Client: The target is an SGNH hydrolase-type esterase domain-containing protein from Bacillota.

Target sequence: MKKHIVCFGDSNTHGYCARTGGRFGEEQRWTCLLQNKLGEEYLIIEEGLSGRTTCFSDPIHEGLNGLEYIYPCLMSHEPVDLLVIMLGTNDTKERFGSSAACIALGLKRLVQKAMATVDCWRGGRANILIVTPQNIHPNYARTEIAETMGAGCAQKSEKLAEEFRKIAELMGCHYLDGNKVITAEPNDIDYMHLTEQGHWQLAEALAEDIREILS

Starting nanobody: QVQLQESGGGLVQAGGSLRLSCTTSGRTSDIHSLSWFRQAPGEEREFVGAISASDDKTYYADSVKGRFTISRDNAKNTFYLQMNSLKTEDTAVYYCAALVRSGGRPGEYEQYWGQGTQVTVSS

In silico complex, binder last:
Amino acid sequence: MKKHIVCFGDSNTHGYCARTGGRFGEEQRWTCLLQNKLGEEYLIIEEGLSGRTTCFSDPIHEGLNGLEYIYPCLMSHEPVDLLVIMLGTNDTKERFGSSAACIALGLKRLVQKAMATVDCWRGGRANILIVTPQNIHPNYARTEIAETMGAGCAQKSEKLAEEFRKIAELMGCHYLDGNKVITAEPNDIDYMHLTEQGHWQLAEALAEDIREILS
Amino acid sequence: QVQLQESGGGLVQAGGSLRLSCTTSGRTSDIHSLSWFRQAPGEEREFVGAISASDDKTYYADSVKGRFTISRDNAKNTFYLQMNSLKTEDTAVYYCAALVRSGGRPGEYEQYWGQGTQVTVSS
């Protein structure tokens, strides 16, 4: 039976391509690259939704609150061997008014809800990998995406790695700082979405870490 | 610990070629990937390209695709950056950096840097 890995994330998990406005293909986006690197003993389950937050309901766009979706997501994909969470980028939006520390508390709530979804876990033991997304580059503020992101997002994103590391330690989760493994800059259109190279680098590191986590 | 030393920099005319070397030592078996970066005066450090240690797959920044090639020689613990069709905007200090996966724990990555080598492309 294949090991089931749910990749729960936002546009950078969905594979949004800023250059085209579309979606990176199956030979380009990190979830599909990860499937190829891990092989047939694994099933990568894509749950990336553009705009998804940890716990913040967006008054402009419905359905983006990760906390509200995590239960049906996990139960629909049972049995789950690993949940990979890469969120936080959209939580930095100015309209949510949250500090990096508050975003981390939102992540904690999401993790608690996932752990409490006891019937989804293979063998009854929750297994979660928290991934800090690549930081938002300050130049995003001079692009069109600043109209929806608002001010302060880059500065907040820079603080997420330390805050999320503390949450992972507190909750007993595995941890990866995406900034340590993605050395390609964000794209030069909106300065916050992964490039094709960034997708490749993330998949390379995740494949190595996941093999050890599930070995 | 991994130590990196670049060499092969120098002055070259536009349209010319140059090969940079990055000699690695120490715990070289722990290298997960090797990357090349460059930094022009007054600019931020820019990613150039990288090679995966596991399968030798390479990838490159758009600004250098088709002109630059990364390779390695495991017997010499050396990585190469072959730069062809050089342009004046390629003038920079070039750095190699190794991403090292240390310890047996997932998520334990550390980046080591060389000292850099100057490449100057004259018109």

Consultant: All structures and binding outcomes here are computed predictions, not measurements.

Client: What does serine 52 to glutamate do in the binder's CDR2?

Consultant: Predicted affinity decreases sharply from the start. Ser52 hydrogen-bonds to target Glu204, whereas the mutant has no reliable placement. A longer, negative side chain probably fits poorly beside that acid.

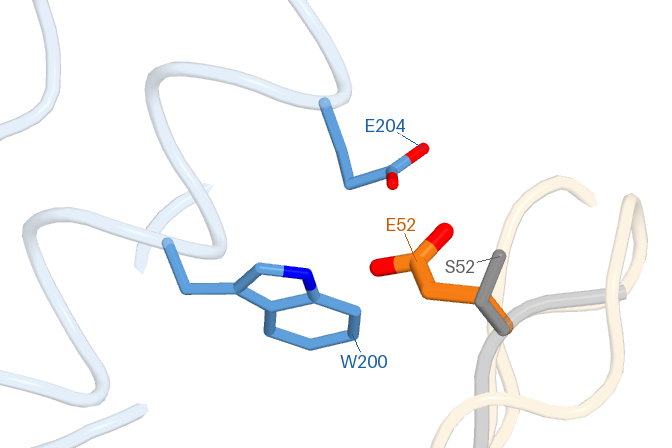
Serine 52 to glutamate near target Trp200 and Glu204, with the old side chain gray, the new one orange and target residues blue. These views use one predicted model apiece and draw its polar contacts as dashes; some don't hold up in repeat predictions, and the text doesn't count them.

Client: And leucine 99 to asparagine with arginine 101 to valine, in CDR3?

Consultant: This mutant scores far below the start. Leu99 rests against target Val181, and Arg101 forms salt bridges with target Glu208, Asp209 and Glu212. Losing that charge pairing may matter, but the mutant's position is uncertain and neither replacement is tested alone.

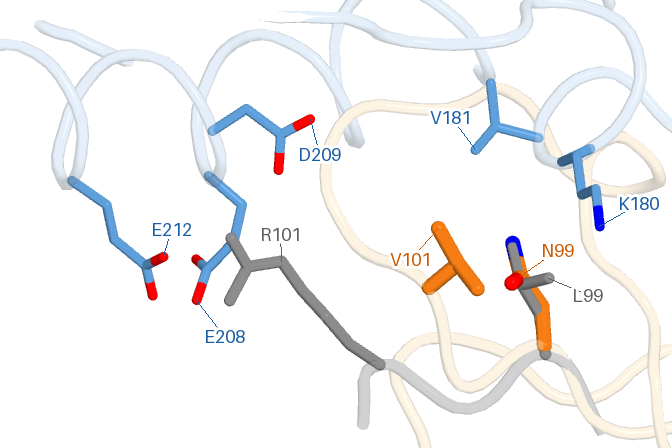
Leucine 99 to asparagine and arginine 101 to valine, overlaid on the earlier pose near target Val181, Glu208, Asp209 and Glu212.

Client: What about proline 106 to isoleucine, also in CDR3?

Consultant: Predicted affinity increases greatly, making this the running best. Ile106 keeps proline's contacts with target Asp209 and Ile213 and adds His174 and Glu212, while binder Tyr59 gains target Glu196. The branched hydrophobic chain plausibly covers more surface, and removing proline may free the loop.

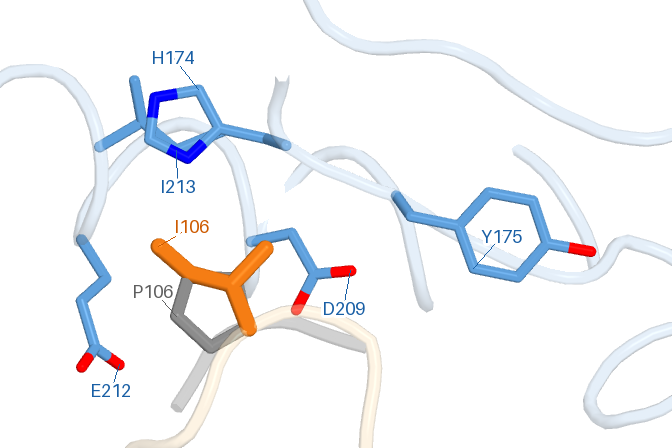
Proline 106 to isoleucine near target His174, Asp209, Glu212 and Ile213.

Client: Building on that, serine 52 to lysine with tyrosine 109 to phenylalanine?

Consultant: The pair comes out far behind in the prediction, with no trustworthy pose. In CDR3, Tyr109 hydrogen-bonds to target Asp209 and the Ala205 backbone. Phenylalanine lacks the hydroxyl for this, and lysine may crowd serine's site, so either could be responsible.

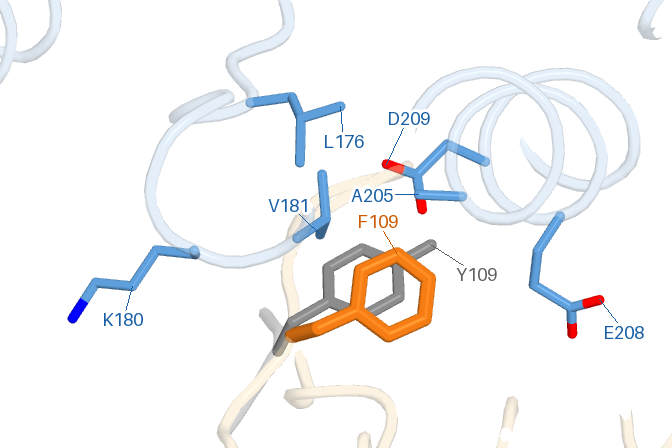
Tyrosine 109 to phenylalanine, overlaid on the earlier pose near target Leu176, Val181, Ala205 and Asp209.

Client: How does tyrosine 109 to tryptophan fare?

Consultant: It scores about level with the running best, so tyrosine stays. Tryptophan still lies against target Leu176, Val181 and Ala205 and hydrogen-bonds to Asp209. It adds target Glu208 but loses the Ala205 backbone bond, and binder His32 loses its packing against target Glu204. Either aromatic hydrogen-bond donor seems acceptable.

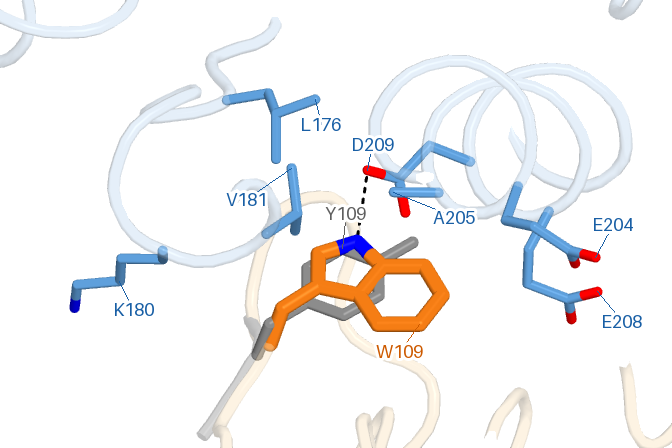
Tyrosine 109 to tryptophan near target Leu176, Val181, Ala205, Glu208 and Asp209.

Client: And aspartate 55 to tyrosine, in CDR2?

Consultant: Predicted affinity decreases. Asp55 sits near the similarly charged target Glu204, while tyrosine finds no lasting partner. Removing repulsion would be expected to help, so these contacts don't explain the result.

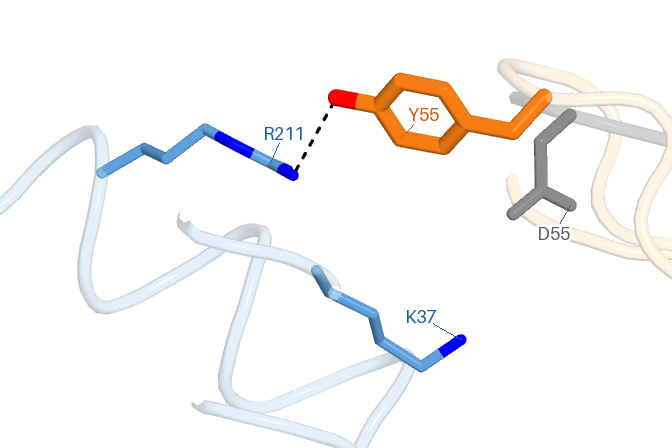
Aspartate 55 to tyrosine, shown with target Lys37 and Arg211.

Client: What happens with serine 52 to tryptophan?

Consultant: It scores below the running best. The ring lies against target Trp200 and Glu204, but serine's hydrogen bond to Glu204 disappears. Taken with the glutamate and lysine mutants, this suggests a preference for a small polar residue.

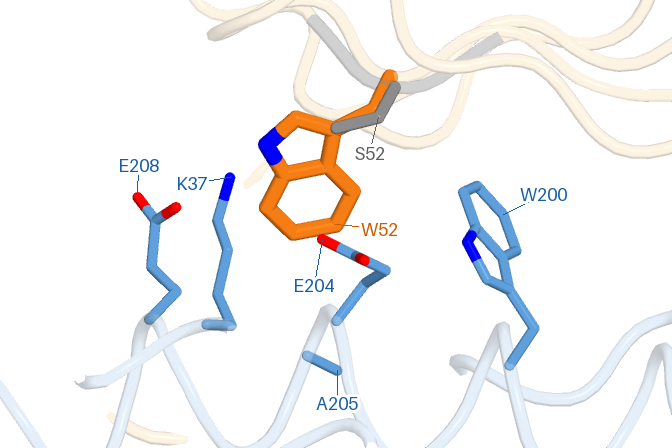
Serine 52 to tryptophan near target Lys37, Trp200 and Glu204.

Client: And serine 33 to threonine, in CDR1?

Consultant: This mutant comes out far ahead in the prediction and becomes the running best. Serine only grazes target Trp200, whereas threonine settles against it, probably because its extra methyl group suits the aromatic ring. Binder Ser52 also gains a hydrogen bond to target Lys37.

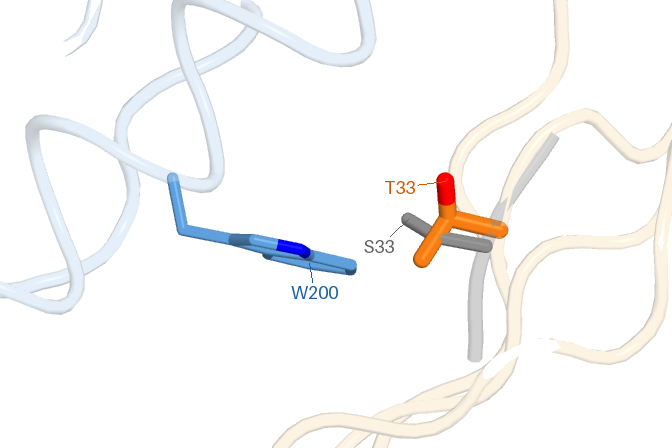
Serine 33 to threonine beside target Trp200.

Client: What does isoleucine 106 to arginine do?

Consultant: Predicted affinity decreases steeply, so isoleucine stays. Arginine retains target Glu212 and Ile213 but loses His174 and Asp209, and forms no salt bridge despite the nearby acids. Compact hydrophobic packing appears more useful here than positive charge.

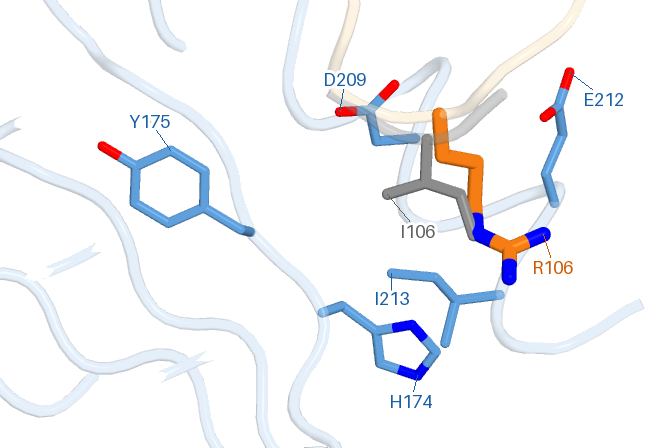
Isoleucine 106 to arginine near target His174, Asp209, Glu212 and Ile213.

Client: How about histidine 32 to lysine, in CDR1?

Consultant: Predicted affinity is essentially unchanged, and histidine stays. His32 touches target Glu204 and Glu208 and hydrogen-bonds to the Glu204 backbone. Lysine gives up Glu204 for a salt bridge with Glu208. With other contacts shifting too, gains and losses seem to cancel.

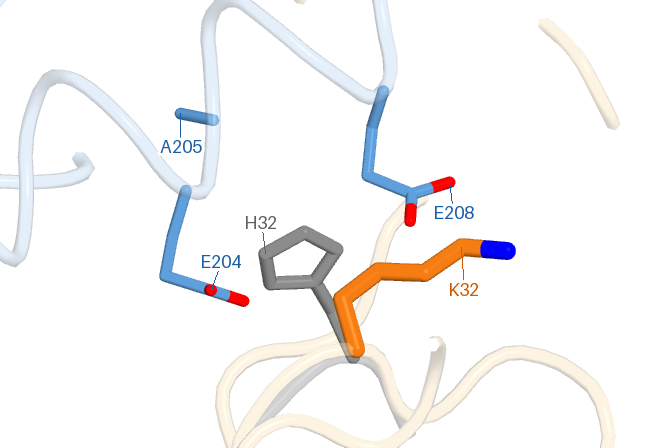
Histidine 32 to lysine near target Glu204, Ala205 and Glu208.

Client: And arginine 105 to glutamate, in CDR3?

Consultant: It comes out about even in the prediction and is not kept. Either side chain merely brushes target Glu212, which may be why charge reversal is tolerated. A new salt bridge between binder Glu108 and target Arg165 brings no evident net benefit.

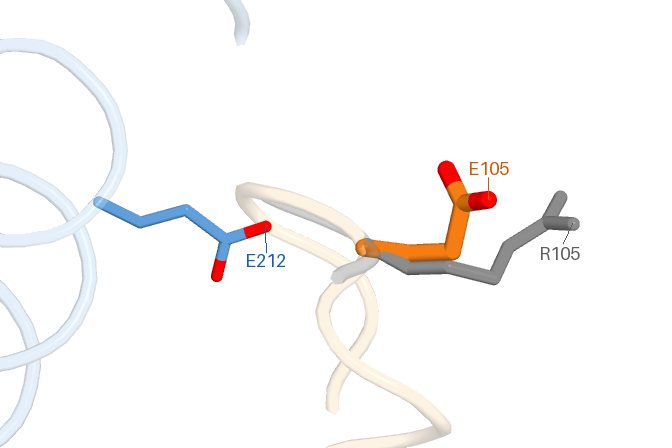
Arginine 105 to glutamate beside target Glu212.

Client: What about isoleucine 106 to phenylalanine with glycine 107 to arginine?

Consultant: Together they score far below the running best. Phe106 leaves isoleucine's patch for target Arg165, Ala168, Glu169 and Tyr175. Arg107 trades glycine's backbone hydrogen bond to target Asp209 for packing there and a salt bridge with Glu212. The rearranged contacts don't reveal which replacement is costly.

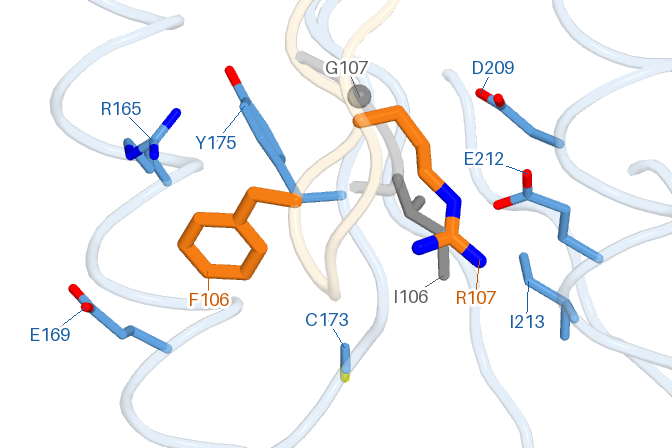
Isoleucine 106 to phenylalanine and glycine 107 to arginine, with the old binder overlaid on the new pose near target Arg165, Tyr175, Asp209 and Glu212.

Client: And lysine 57 to serine in CDR2, with glycine 107 to leucine in CDR3?

Consultant: Predicted affinity increases, and both enter the running best. Lys57 has no stable partner, whereas serine hydrogen-bonds to target Lys37 and Glu204. Leu107 loses glycine's bond to target Asp209, but nestles against Leu176 and Asp209 and pairs backbone to backbone with Tyr175, on a target strand. Either replacement, or both, could supply the gain.

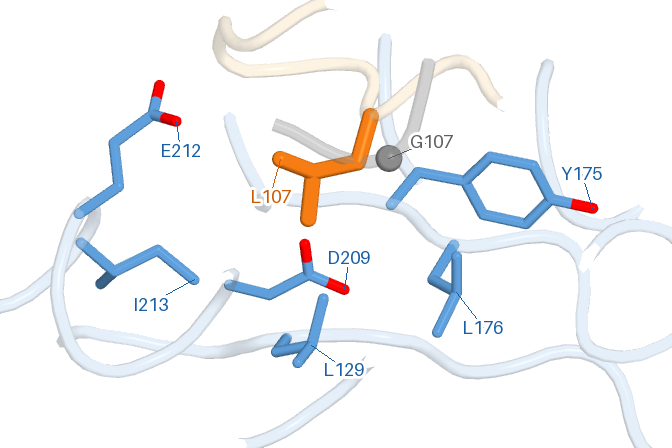
Glycine 107 to leucine near target Tyr175, Leu176 and Asp209.

Client: How does leucine 99 to phenylalanine with arginine 101 to glutamine fare?

Consultant: It comes out far behind in the prediction. Leu99 now only skims target Lys180 and Val181, while phenylalanine reaches Thr183. Glutamine turns arginine's salt bridges with target Asp209 and Glu212 into neutral-donor hydrogen bonds, and binder Ser57, Gly104 and Tyr109 lose hydrogen bonding. Charge at 101 may matter, though both mutants removing it also change position 99.

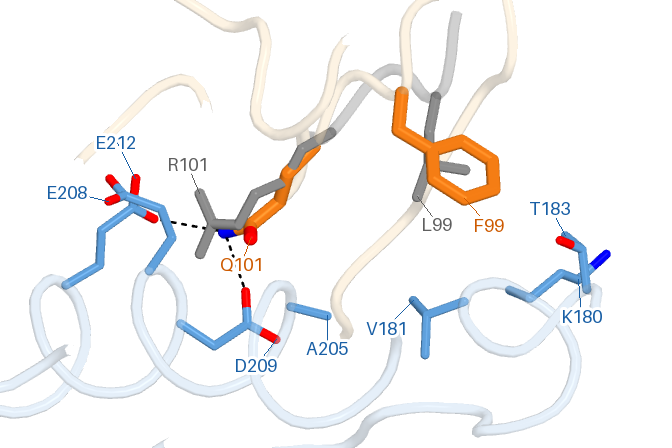
Leucine 99 to phenylalanine and arginine 101 to glutamine near target Val181, Thr183, Asp209 and Glu212.

Client: And arginine 105 to methionine?

Consultant: It scores about the same, so arginine stays. In the running best, Arg105 contacts target Gly172 and Cys173; methionine contacts Cys173 and His174. Both pair through their backbone with target Tyr175, which may make the side chain secondary.

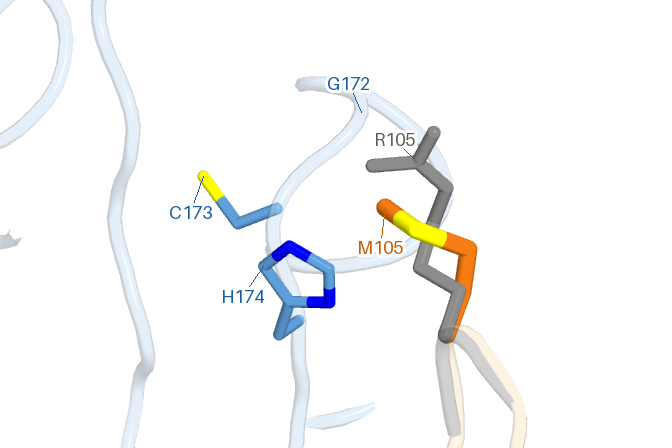
Arginine 105 to methionine near target Gly172, Cys173 and His174.

Client: Which design is best overall?

Consultant: The one combining serine 33 to threonine, lysine 57 to serine, proline 106 to isoleucine and glycine 107 to leucine. It scores far above the start, with a confidently predicted interface.

Its sequence: QVQLQESGGGLVQAGGSLRLSCTTSGRTSDIHTLSWFRQAPGEEREFVGAISASDDSTYYADSVKGRFTISRDNAKNTFYLQMNSLKTEDTAVYYCAALVRSGGRILEYEQYWGQGTQVTVSS

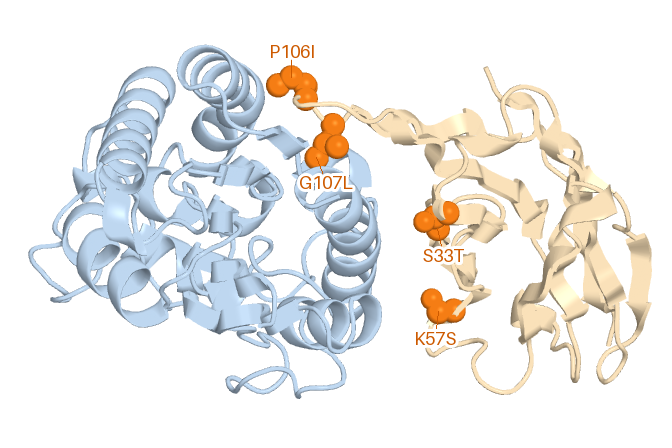
The final complex, with the target pale blue, the binder pale orange and side chains differing from the start as orange spheres.

Client: What does this target want from a binder?

Consultant: Around target Trp200 and Glu204, the predictions favor small binder side chains: threonine at 33 for packing, and serine at 52, and possibly 57, for hydrogen bonds.

In CDR3 they favor branched hydrophobic residues at 106 and possibly 107. In the best design, Ile106 has shifted to target Arg165, Glu169 and Tyr175, while Leu107 covers target Leu176. They also favor tyrosine or tryptophan at 109, and apparently arginine at 101, facing target Asp209 and Glu212. Binder positions 32 and 105 tolerate the replacements tried.

The predictions argue against large or charged residues at 52, tyrosine at 55 and arginine at 106. Evidence from paired replacements also discourages changing 99 and 101 together, or combining phenylalanine at 106 with arginine at 107.